# Replacements in a hemerythrin minibinder

The target is hemerythrin from a Vulcanimicrobiota bacterium.

Target sequence: MDVLTMLTEDHNKVRALFEKVEKLGDRATSGRRSLFQQIDEELTLHSQLEEKIFYPAFKKRAKKSDEKDEVLEAYEEHAVAKRLIKELEKLEPTDERYKAKLQVLMEAVKHHADEEEKEMFPMARDLFNRKELEEMGERVAAGKERAGAPVKG

Starting binder: MAHFRTRRDRLRRRRLRNRRQFFRELRQDFLRRLQRAIDQLNAVDDDLRRSSGSSDAARRRLRRRRSRLRRKIRRKIRVLARIRRLQNRVFRQ

The two are predicted to dock like this:
Amino acid sequence: MDVLTMLTEDHNKVRALFEKVEKLGDRATSGRRSLFQQIDEELTLHSQLEEKIFYPAFKKRAKKSDEKDEVLEAYEEHAVAKRLIKELEKLEPTDERYKAKLQVLMEAVKHHADEEEKEMFPMARDLFNRKELEEMGERVAAGKERAGAPVKG
Amino acid sequence: MAHFRTRRDRLRRRRLRNRRQFFRELRQDFLRRLQRAIDQLNAVDDDLRRSSGSSDAARRRLRRRRSRLRRKIRRKIRVLARIRRLQNRVFRQ
């Protein structure tokens, strides 16, 4: 499976978690925290693999200014999401700010995913051949496997 | 006349100010990225106006970049609008 398809599947998994958050009632603080923890896990691994494997390869191959701008902006968008995640980790789920900050995180991540899928990934299909995309996909899959077992307790 | 304020009221107002600053700073990050895209679009429009002697391929590349920047700008405007509505909902003042 090529890396762009894998990364898009990660985005859809996160979007499904966002949909679950949006269906929660205002008082579902435990459910909101549980979903945030799943979102945190998914985004942290996804972002690490993009920054370790995909973004460096894209940056090395990019020649045009708009390609270079896309990868630099992608790093900036990761920094925003990481900051929001760290702030949410510090809040009690009963804090009145928690729901609003989680909604802001979700908007920032949806924007980032849309930018990648609509701009960066089409550029990557021009920059890399099928075999190169599949090789990056294998590396991402291996990275997910190494991260795989949940830590209990 | 200022009303007597309790410790609880002072802490509540401080929390409200901190939440407003957080949203303001986040919006400023998105606004900076929006402004950067607008500046890039203006530069592409300028390049297109000066490109009458350029090859058809060069002009096509500029038009594709213009279209891409317009899409990026529309997406950023939508996100900023959603963040503003979320901020207003939280801080009804």
């Amino acid at each position: 499976m090529d890396v762009l398809t894998m990364l898009t599947e990660d985005h859809n998994k996160v979007r499904a978690l966002f949909e679950k958050v949006e269906k929660l009632g205002d008082r579902a603080t435990s459910g909101r925290r549980s979903l945030f923890q799943q979102i945190d896990e998914e985004l942290t691994l996804h972002s690490q693999l993009e920054e370790k494997i995909f973004y460096p390869a894209f940056k090395k191959r990019a020649k045009k200014s708009d390609e270079k701008d896309e990868v630099l902006e992608a790093y900036e968008e990761h920094a925003v999401a990481k900051r929001l995640i760290k702030e949410l980790e510090k809040l009690e789920p009963t804090d009145e700010r928690y729901k609003a900050k989680l909604q802001v995180l979700m908007e920032a991540v949806k924007h980032h995913a849309d930018e990648e899928e609509k701009e960066m990934f089409p550029m990557a299909r021009d920059l890399f051949n099928r075999k190169e995309l599949e090789e990056m996909g294998e590396r991402v899959a291996a990275g997910k496997e190494r991260a795989g077992a949940p830590v209990k307790g | 006349m200022a009303h007597f304020r309790t410790r609880r009221d002072r802490l509540r107002r401080r929390r409200l100010r901190n939440r407003r600053q957080f949203f303001r700073e986040l919006r400023q990050d998105f606004l900076r990225r929006l402004q950067r895209a607008i500046d890039q679009l203006n530069a592409v429009d300028d390049d297109l106006r000066r490109s009458s002697g350029s090859s058809d391929a060069a002009r096509r590349r500029l038009r594709r970049r213009r279209s891409r920047l317009r899409r990026k700008i529309r997406r950023k405007i939508r996100v900023l609008a959603r963040i503003r509505r979320l901020q207003n909902r939280v801080f009804r003042q």

All structures and binding effects here are a model's predictions, plausible guesses rather than measurements.

## Opposite the target's acidic residues

The first candidate combines p.Arg33Ala and p.Arg36Lys. In the starting binder, Arg33 rests against target Glu73, and Arg36 forms a salt bridge with target Glu76. This variant is predicted to behave as a compromised binder. Neither new residue holds a steady contact, perhaps because alanine is too short and lysine offers fewer hydrogen-bonding options than arginine. The starting binder remains the parent sequence.

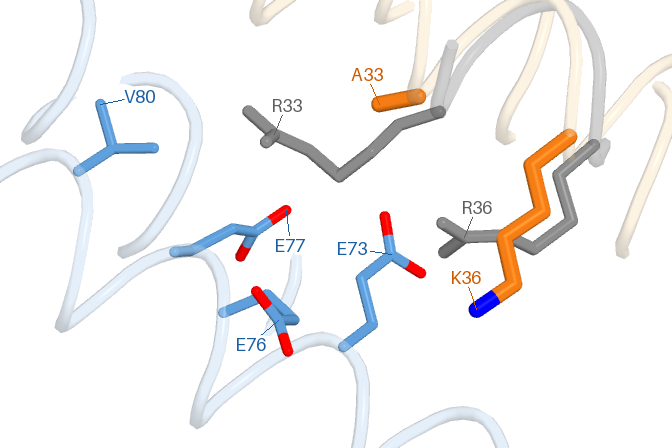
Replacements p.Arg33Ala and p.Arg36Lys near target Glu73, Glu76, Glu77 and Val80, with old side chains gray, new ones orange and target residues blue. Only one of the repeated predictions is pictured each time, with dashes for its possible hydrogen bonds; the description keeps to bonds found in a majority of the models.

Next come p.Lys72Leu and p.Arg75Pro. Binder Lys72 pairs with target Glu70 and Glu73, and Arg75 with target Glu115 and Glu119. Against the target, the modelled form performs far worse than the parent sequence. The model cannot place it reliably. Losing the positive charges is a likely cause, and proline may also disrupt the binder's second helix.

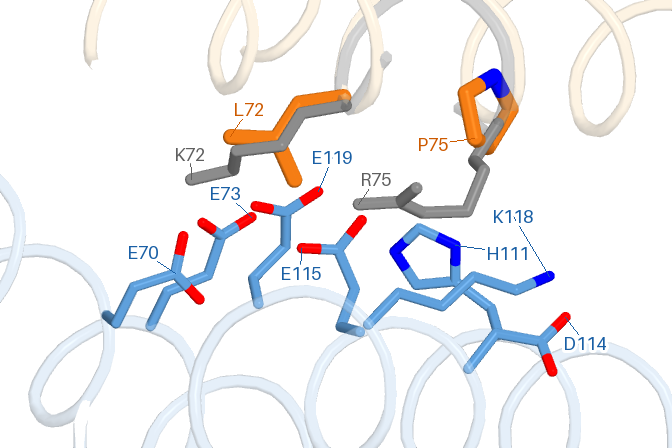
Replacements p.Lys72Leu and p.Arg75Pro, overlaid on the parent pose, near target Glu70, Glu73, Glu115 and Glu119.

Another candidate pairs p.Arg75Lys with p.Lys76Leu. Binder Arg75 bridges to target Glu115 and Glu119, while Lys76 bridges to target Glu73 and hydrogen-bonds to target His111. The prediction is that it binds much worse, with no dependable docking position. Leucine cannot make the polar contacts of Lys76, though lysine may also be a poor substitute at position 75.

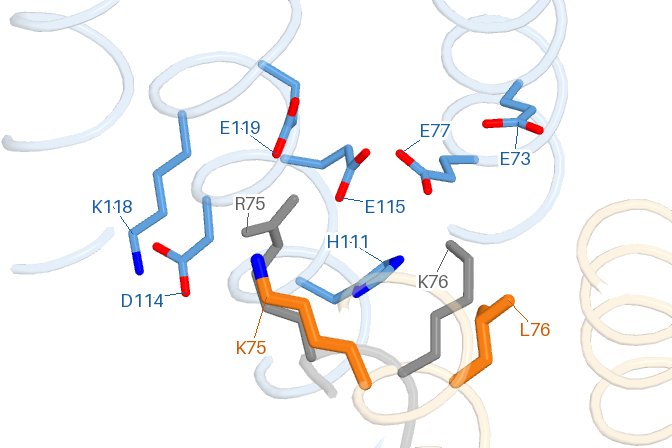
Replacements p.Arg75Lys and p.Lys76Leu near target Glu73, His111, Glu115 and Glu119.

Replacement p.Arg36Lys returns, now with p.Arg89Ala. Binder Arg36 pairs with target Glu76, whereas Arg89 only grazes target Gln103. The computed effect on binding is detrimental. Lys36 switches to target Asp69, and Ala89 has no steady partner. Both Lys36 candidates give up the bridge to Glu76, suggesting that arginine suits this position better, although neither isolates the change.

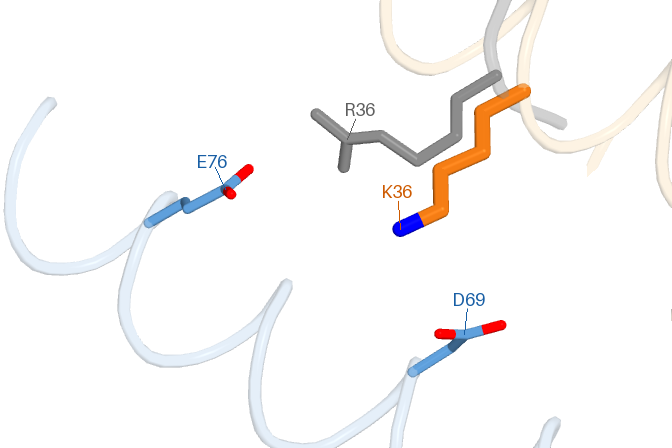
Replacement p.Arg36Lys with target Asp69 and Glu76.

With p.Arg36Gly and p.Arg65Leu, the binder alters its link to target Glu76 and the arginine that bonds to target Ser65 and Asp69. Here the replacements sharply lower predicted binding. No trustworthy complex emerges. Neither new residue can pair with a carboxylate, and glycine may loosen the binder's first helix.

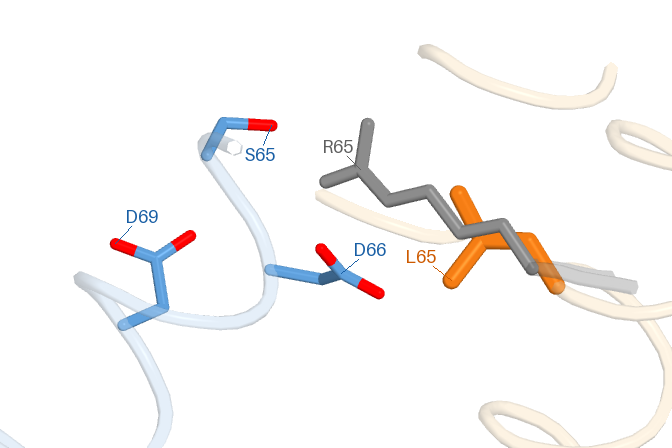
Replacement p.Arg65Leu beside target Ser65, Asp66 and Asp69.

## Around target Gln103 and Val104

Still on the starting sequence, p.Lys76Ile accompanies p.Leu86Phe. Binder Lys76 bonds to target Glu73 and His111, and Leu86 lies against target Gln103 and Val104. The variant is expected to behave as a severely compromised binder. Its placement is uncertain. As with leucine earlier, a hydrophobic residue at position 76 presumably leaves Glu73 short of a partner, but the bulkier phenylalanine could contribute.

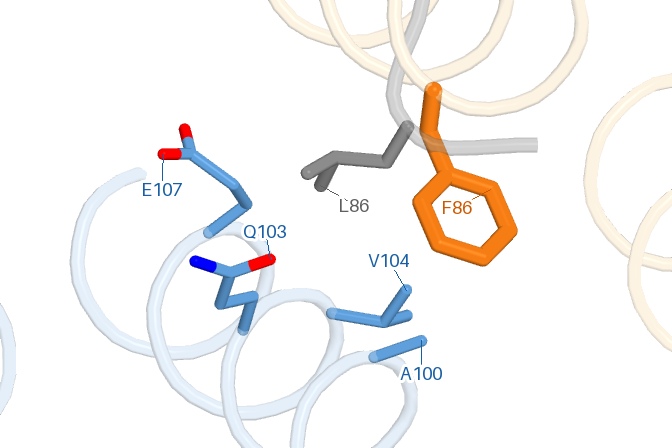
Replacement p.Leu86Phe, overlaid on the parent pose, near target Ala100, Gln103, Val104 and Glu107.

The following candidate carries p.Asp29Val and p.Leu86Asp. Binder Asp29 only brushes target Val80, while Leu86 covers target Gln103 and Val104. This form performs far worse than the parent sequence in the prediction, and no convincing arrangement is found. Asp86 would bring a negative charge close to target Glu107, a plausible problem, though Val29 cannot be ruled out.

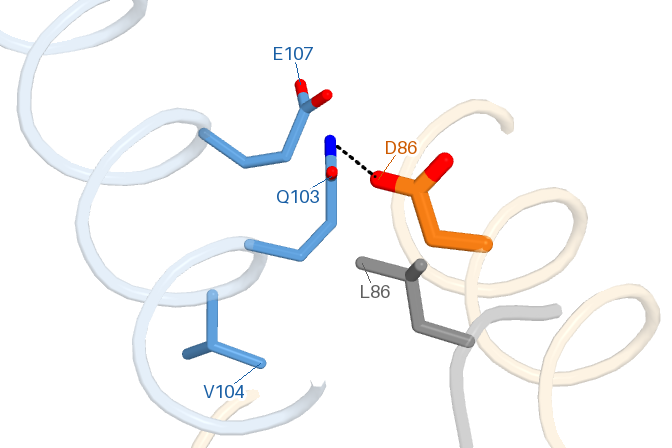
Replacement p.Leu86Asp near target Gln103, Val104 and Glu107.

Replacements p.Phe30Gln and p.Leu86Asn change the binder ring that sits on target Ala108 and His111, along with the same leucine. The upshot is much weaker predicted binding, again without a settled position. Making both residues polar probably sacrifices useful packing. The parent sequence stays unchanged.

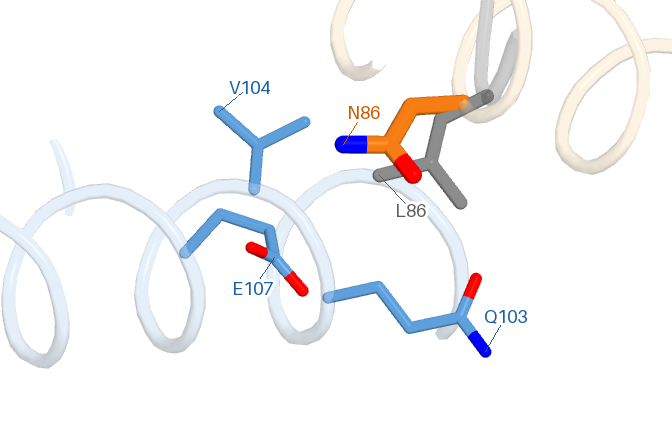
Replacement p.Leu86Asn, overlaid on the parent pose, near target Gln103, Val104 and Glu107.

## The first helix and the neighboring second helix

The next candidate joins p.Phe22Ser and p.Gln40Lys. Binder Phe22 contacts target Leu84, Glu87 and Lys101, and Gln40 hydrogen-bonds to target Asp69. The modelled effect on binding is favorable. Ser22 hydrogen-bonds to target Lys101, and Lys40 forms salt bridges with target Asp69 and Glu73. Added positive charge plausibly suits this acidic patch, and removing the ring may let the helix settle differently. Their shares cannot be separated, and both enter the parent sequence.

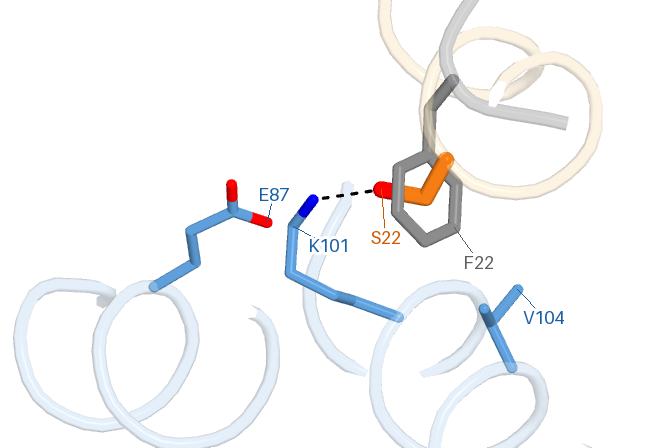
Replacement p.Phe22Ser, with the old binder overlaid on the new pose, near target Glu87, Lys101 and Val104.

On that background come p.Arg15Lys and p.Arg68Tyr. Binder Arg15 leans on target Glu96, while Arg68 bridges to target Asp66 and Glu119 and touches target Met123. Here the pair raises predicted binding. Lys15 keeps the Glu96 contact. Tyr68 lies against target Asp66, Asp69, Glu70, Glu119 and Met123, hydrogen-bonding to Glu70 and the backbone of Asp66. A broad ring with a polar tip may more than repay the lost salt bridges, although tyrosine is not tested alone. Both replacements are carried forward.

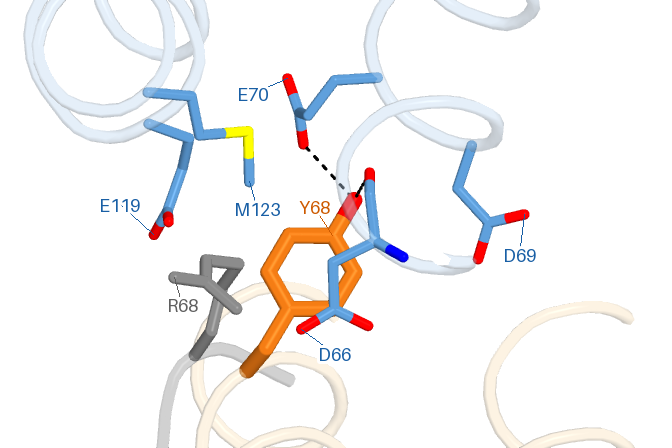
Replacement p.Arg68Tyr among target Asp66, Asp69, Glu70, Glu119 and Met123.

Now p.Lys15Val is combined with p.Arg33Lys. Binder Lys15 touches target Glu96, and Arg33 by this stage bridges to target Glu73 and Glu77. The variant is predicted to behave as a binder equivalent to the parent sequence. Val15 still meets Glu96, so charge seems dispensable there. Lys33 touches Glu73 and keeps the Glu77 bridge, apparently supplying reach and charge that alanine lacks. Neither replacement is kept.

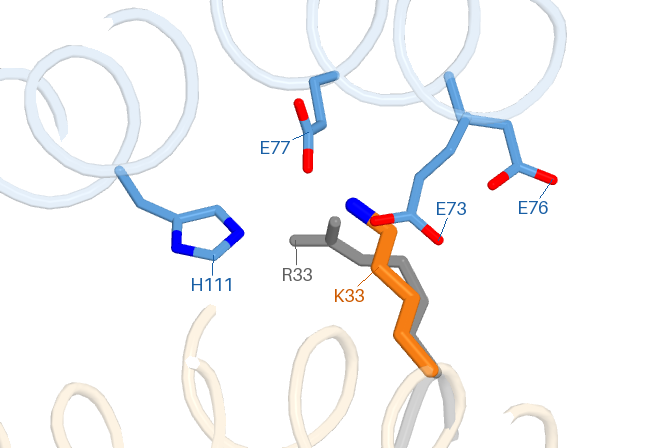
Replacement p.Arg33Lys near target Glu73, Glu76, Glu77 and His111.

Another candidate introduces p.Ser22Val and p.Val79Leu. Binder Ser22 hydrogen-bonds to target Lys101 and touches target Val104, while Val79 rests on target His111. Against the target, this form is computed to perform better than the parent sequence. Val22 loses the hydrogen bond but nestles among target Arg97, Ala100, Lys101 and Val104. Leu79 reaches target Glu107 as well as His111. Modestly larger hydrophobic groups probably fill these spaces more closely, and the pair joins the parent sequence.

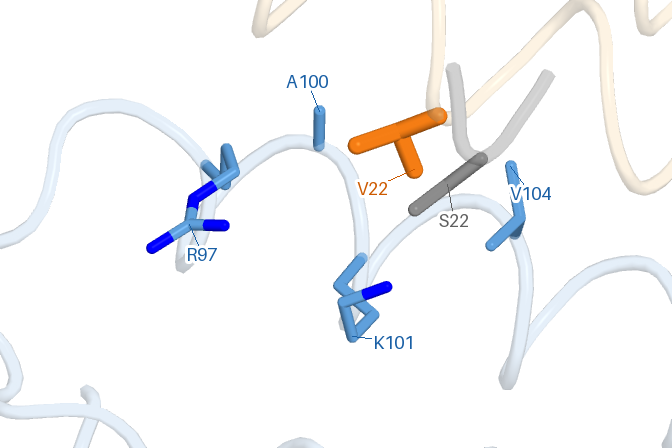
Replacement p.Ser22Val among target Arg97, Ala100, Lys101 and Val104.

## The rim and the length of the second helix

Replacements p.Arg19Gln and p.Leu86Arg follow. Binder Arg19 contacts target Glu96, and Leu86 now lies on target Gln103 and Glu107. In the model, this candidate binds about the same. Gln19 hydrogen-bonds to the backbone of Glu96. Arg86 retains the packing and bridges to target Glu22 and Glu107, but approaches the positive target Lys110, which may offset the gain. Position 86 therefore seems not to require a hydrophobic residue. The parent sequence stands.

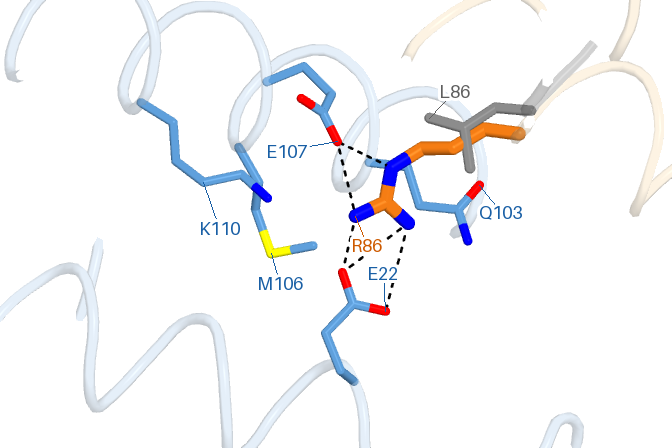
Replacement p.Leu86Arg near target Glu22, Gln103, Glu107 and Lys110.

The next pairing is p.Arg71Asn with p.Ile83Ala. Binder Arg71 forms a salt bridge with target Glu119, and Ile83 presses against target Glu107. The predicted effect on binding is strongly detrimental. Asn71 scarcely reaches Glu119, and Ala83 has no steady contact. Binder Phe30 also leaves target His111, and Tyr68 loses its backbone hydrogen bond to target Asp66. Shortening both side chains may unsettle the wider interface, so neither is retained.

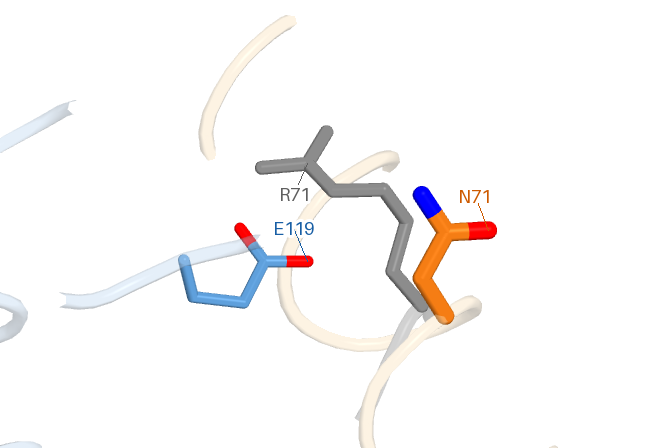
Replacement p.Arg71Asn with target Glu119.

A further candidate carries p.Arg65His and p.Gln93Arg. Binder Arg65 lies against target Ser65 and bridges to target Asp66 and Asp69, while the terminal Gln93 skims target Lys99. Here the replacements keep predicted binding steady. His65 preserves the packing and hydrogen-bonds to Asp69, which leucine could not do. Arg93 pairs with target Asp26 but sits near the like-charged Lys99, so gains and losses may cancel. Neither is adopted.

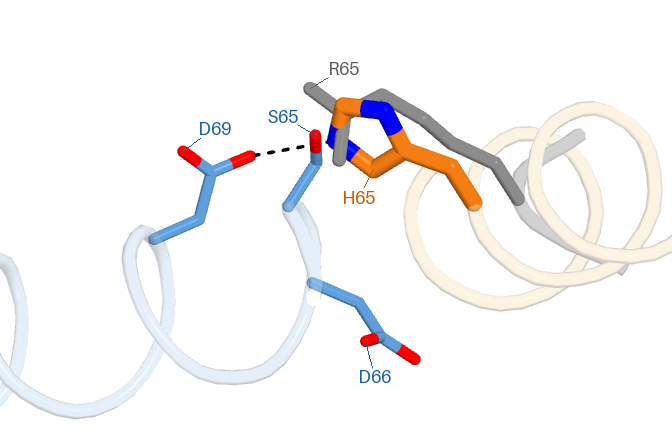
Replacement p.Arg65His beside target Ser65, Asp66 and Asp69.

## The resulting complex

The best design is the candidate that adds p.Ser22Val and p.Val79Leu. Relative to the start, it carries p.Arg15Lys, p.Phe22Val, p.Gln40Lys, p.Arg68Tyr and p.Val79Leu. It is predicted to bind far better, with a confidently modelled interface.

Final binder: MAHFRTRRDRLRRRKLRNRRQVFRELRQDFLRRLQRAIDKLNAVDDDLRRSSGSSDAARRRLRRRRSYLRRKIRRKIRLLARIRRLQNRVFRQ

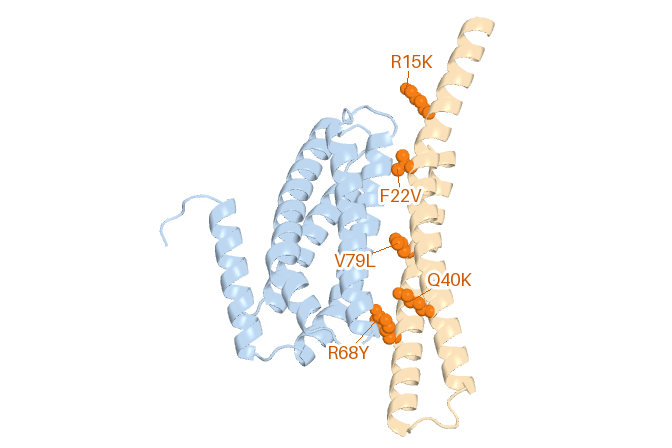
The whole final complex, with the target pale blue, the binder pale orange and side chains that differ from the start as orange spheres.

## What the target asks of a binder

The predictions favor long, positive side chains opposite the target's acidic patch. Binder Arg33 and Arg36 meet target Glu76, while Lys40 and Arg65 meet target Asp69. Binder Arg71, Lys72, Arg75 and Lys76 cover target Glu70, Glu73, Glu115 and Glu119. Lysine appears acceptable at position 33, and histidine at 65. At position 68, the preferred design uses a tyrosine that both packs and hydrogen-bonds.

Beside that patch, the predictions favor hydrophobic packing. Binder Val22, Phe23 and Leu26 gather around target Val104, Phe30 and Leu79 cover target His111, and Ile83 meets target Glu107. Binder position 86 appears to accept leucine or arginine, and positions 15, 19 and 93 seem tolerant.

The changes to avoid are proline or glycine in the contacting helices, nonpolar replacements for the lysines at 72 and 76, shortened side chains at 36, 71 and 83, and acid near target Glu107. Because every candidate changes residues in pairs, these preferences for individual positions remain inferences.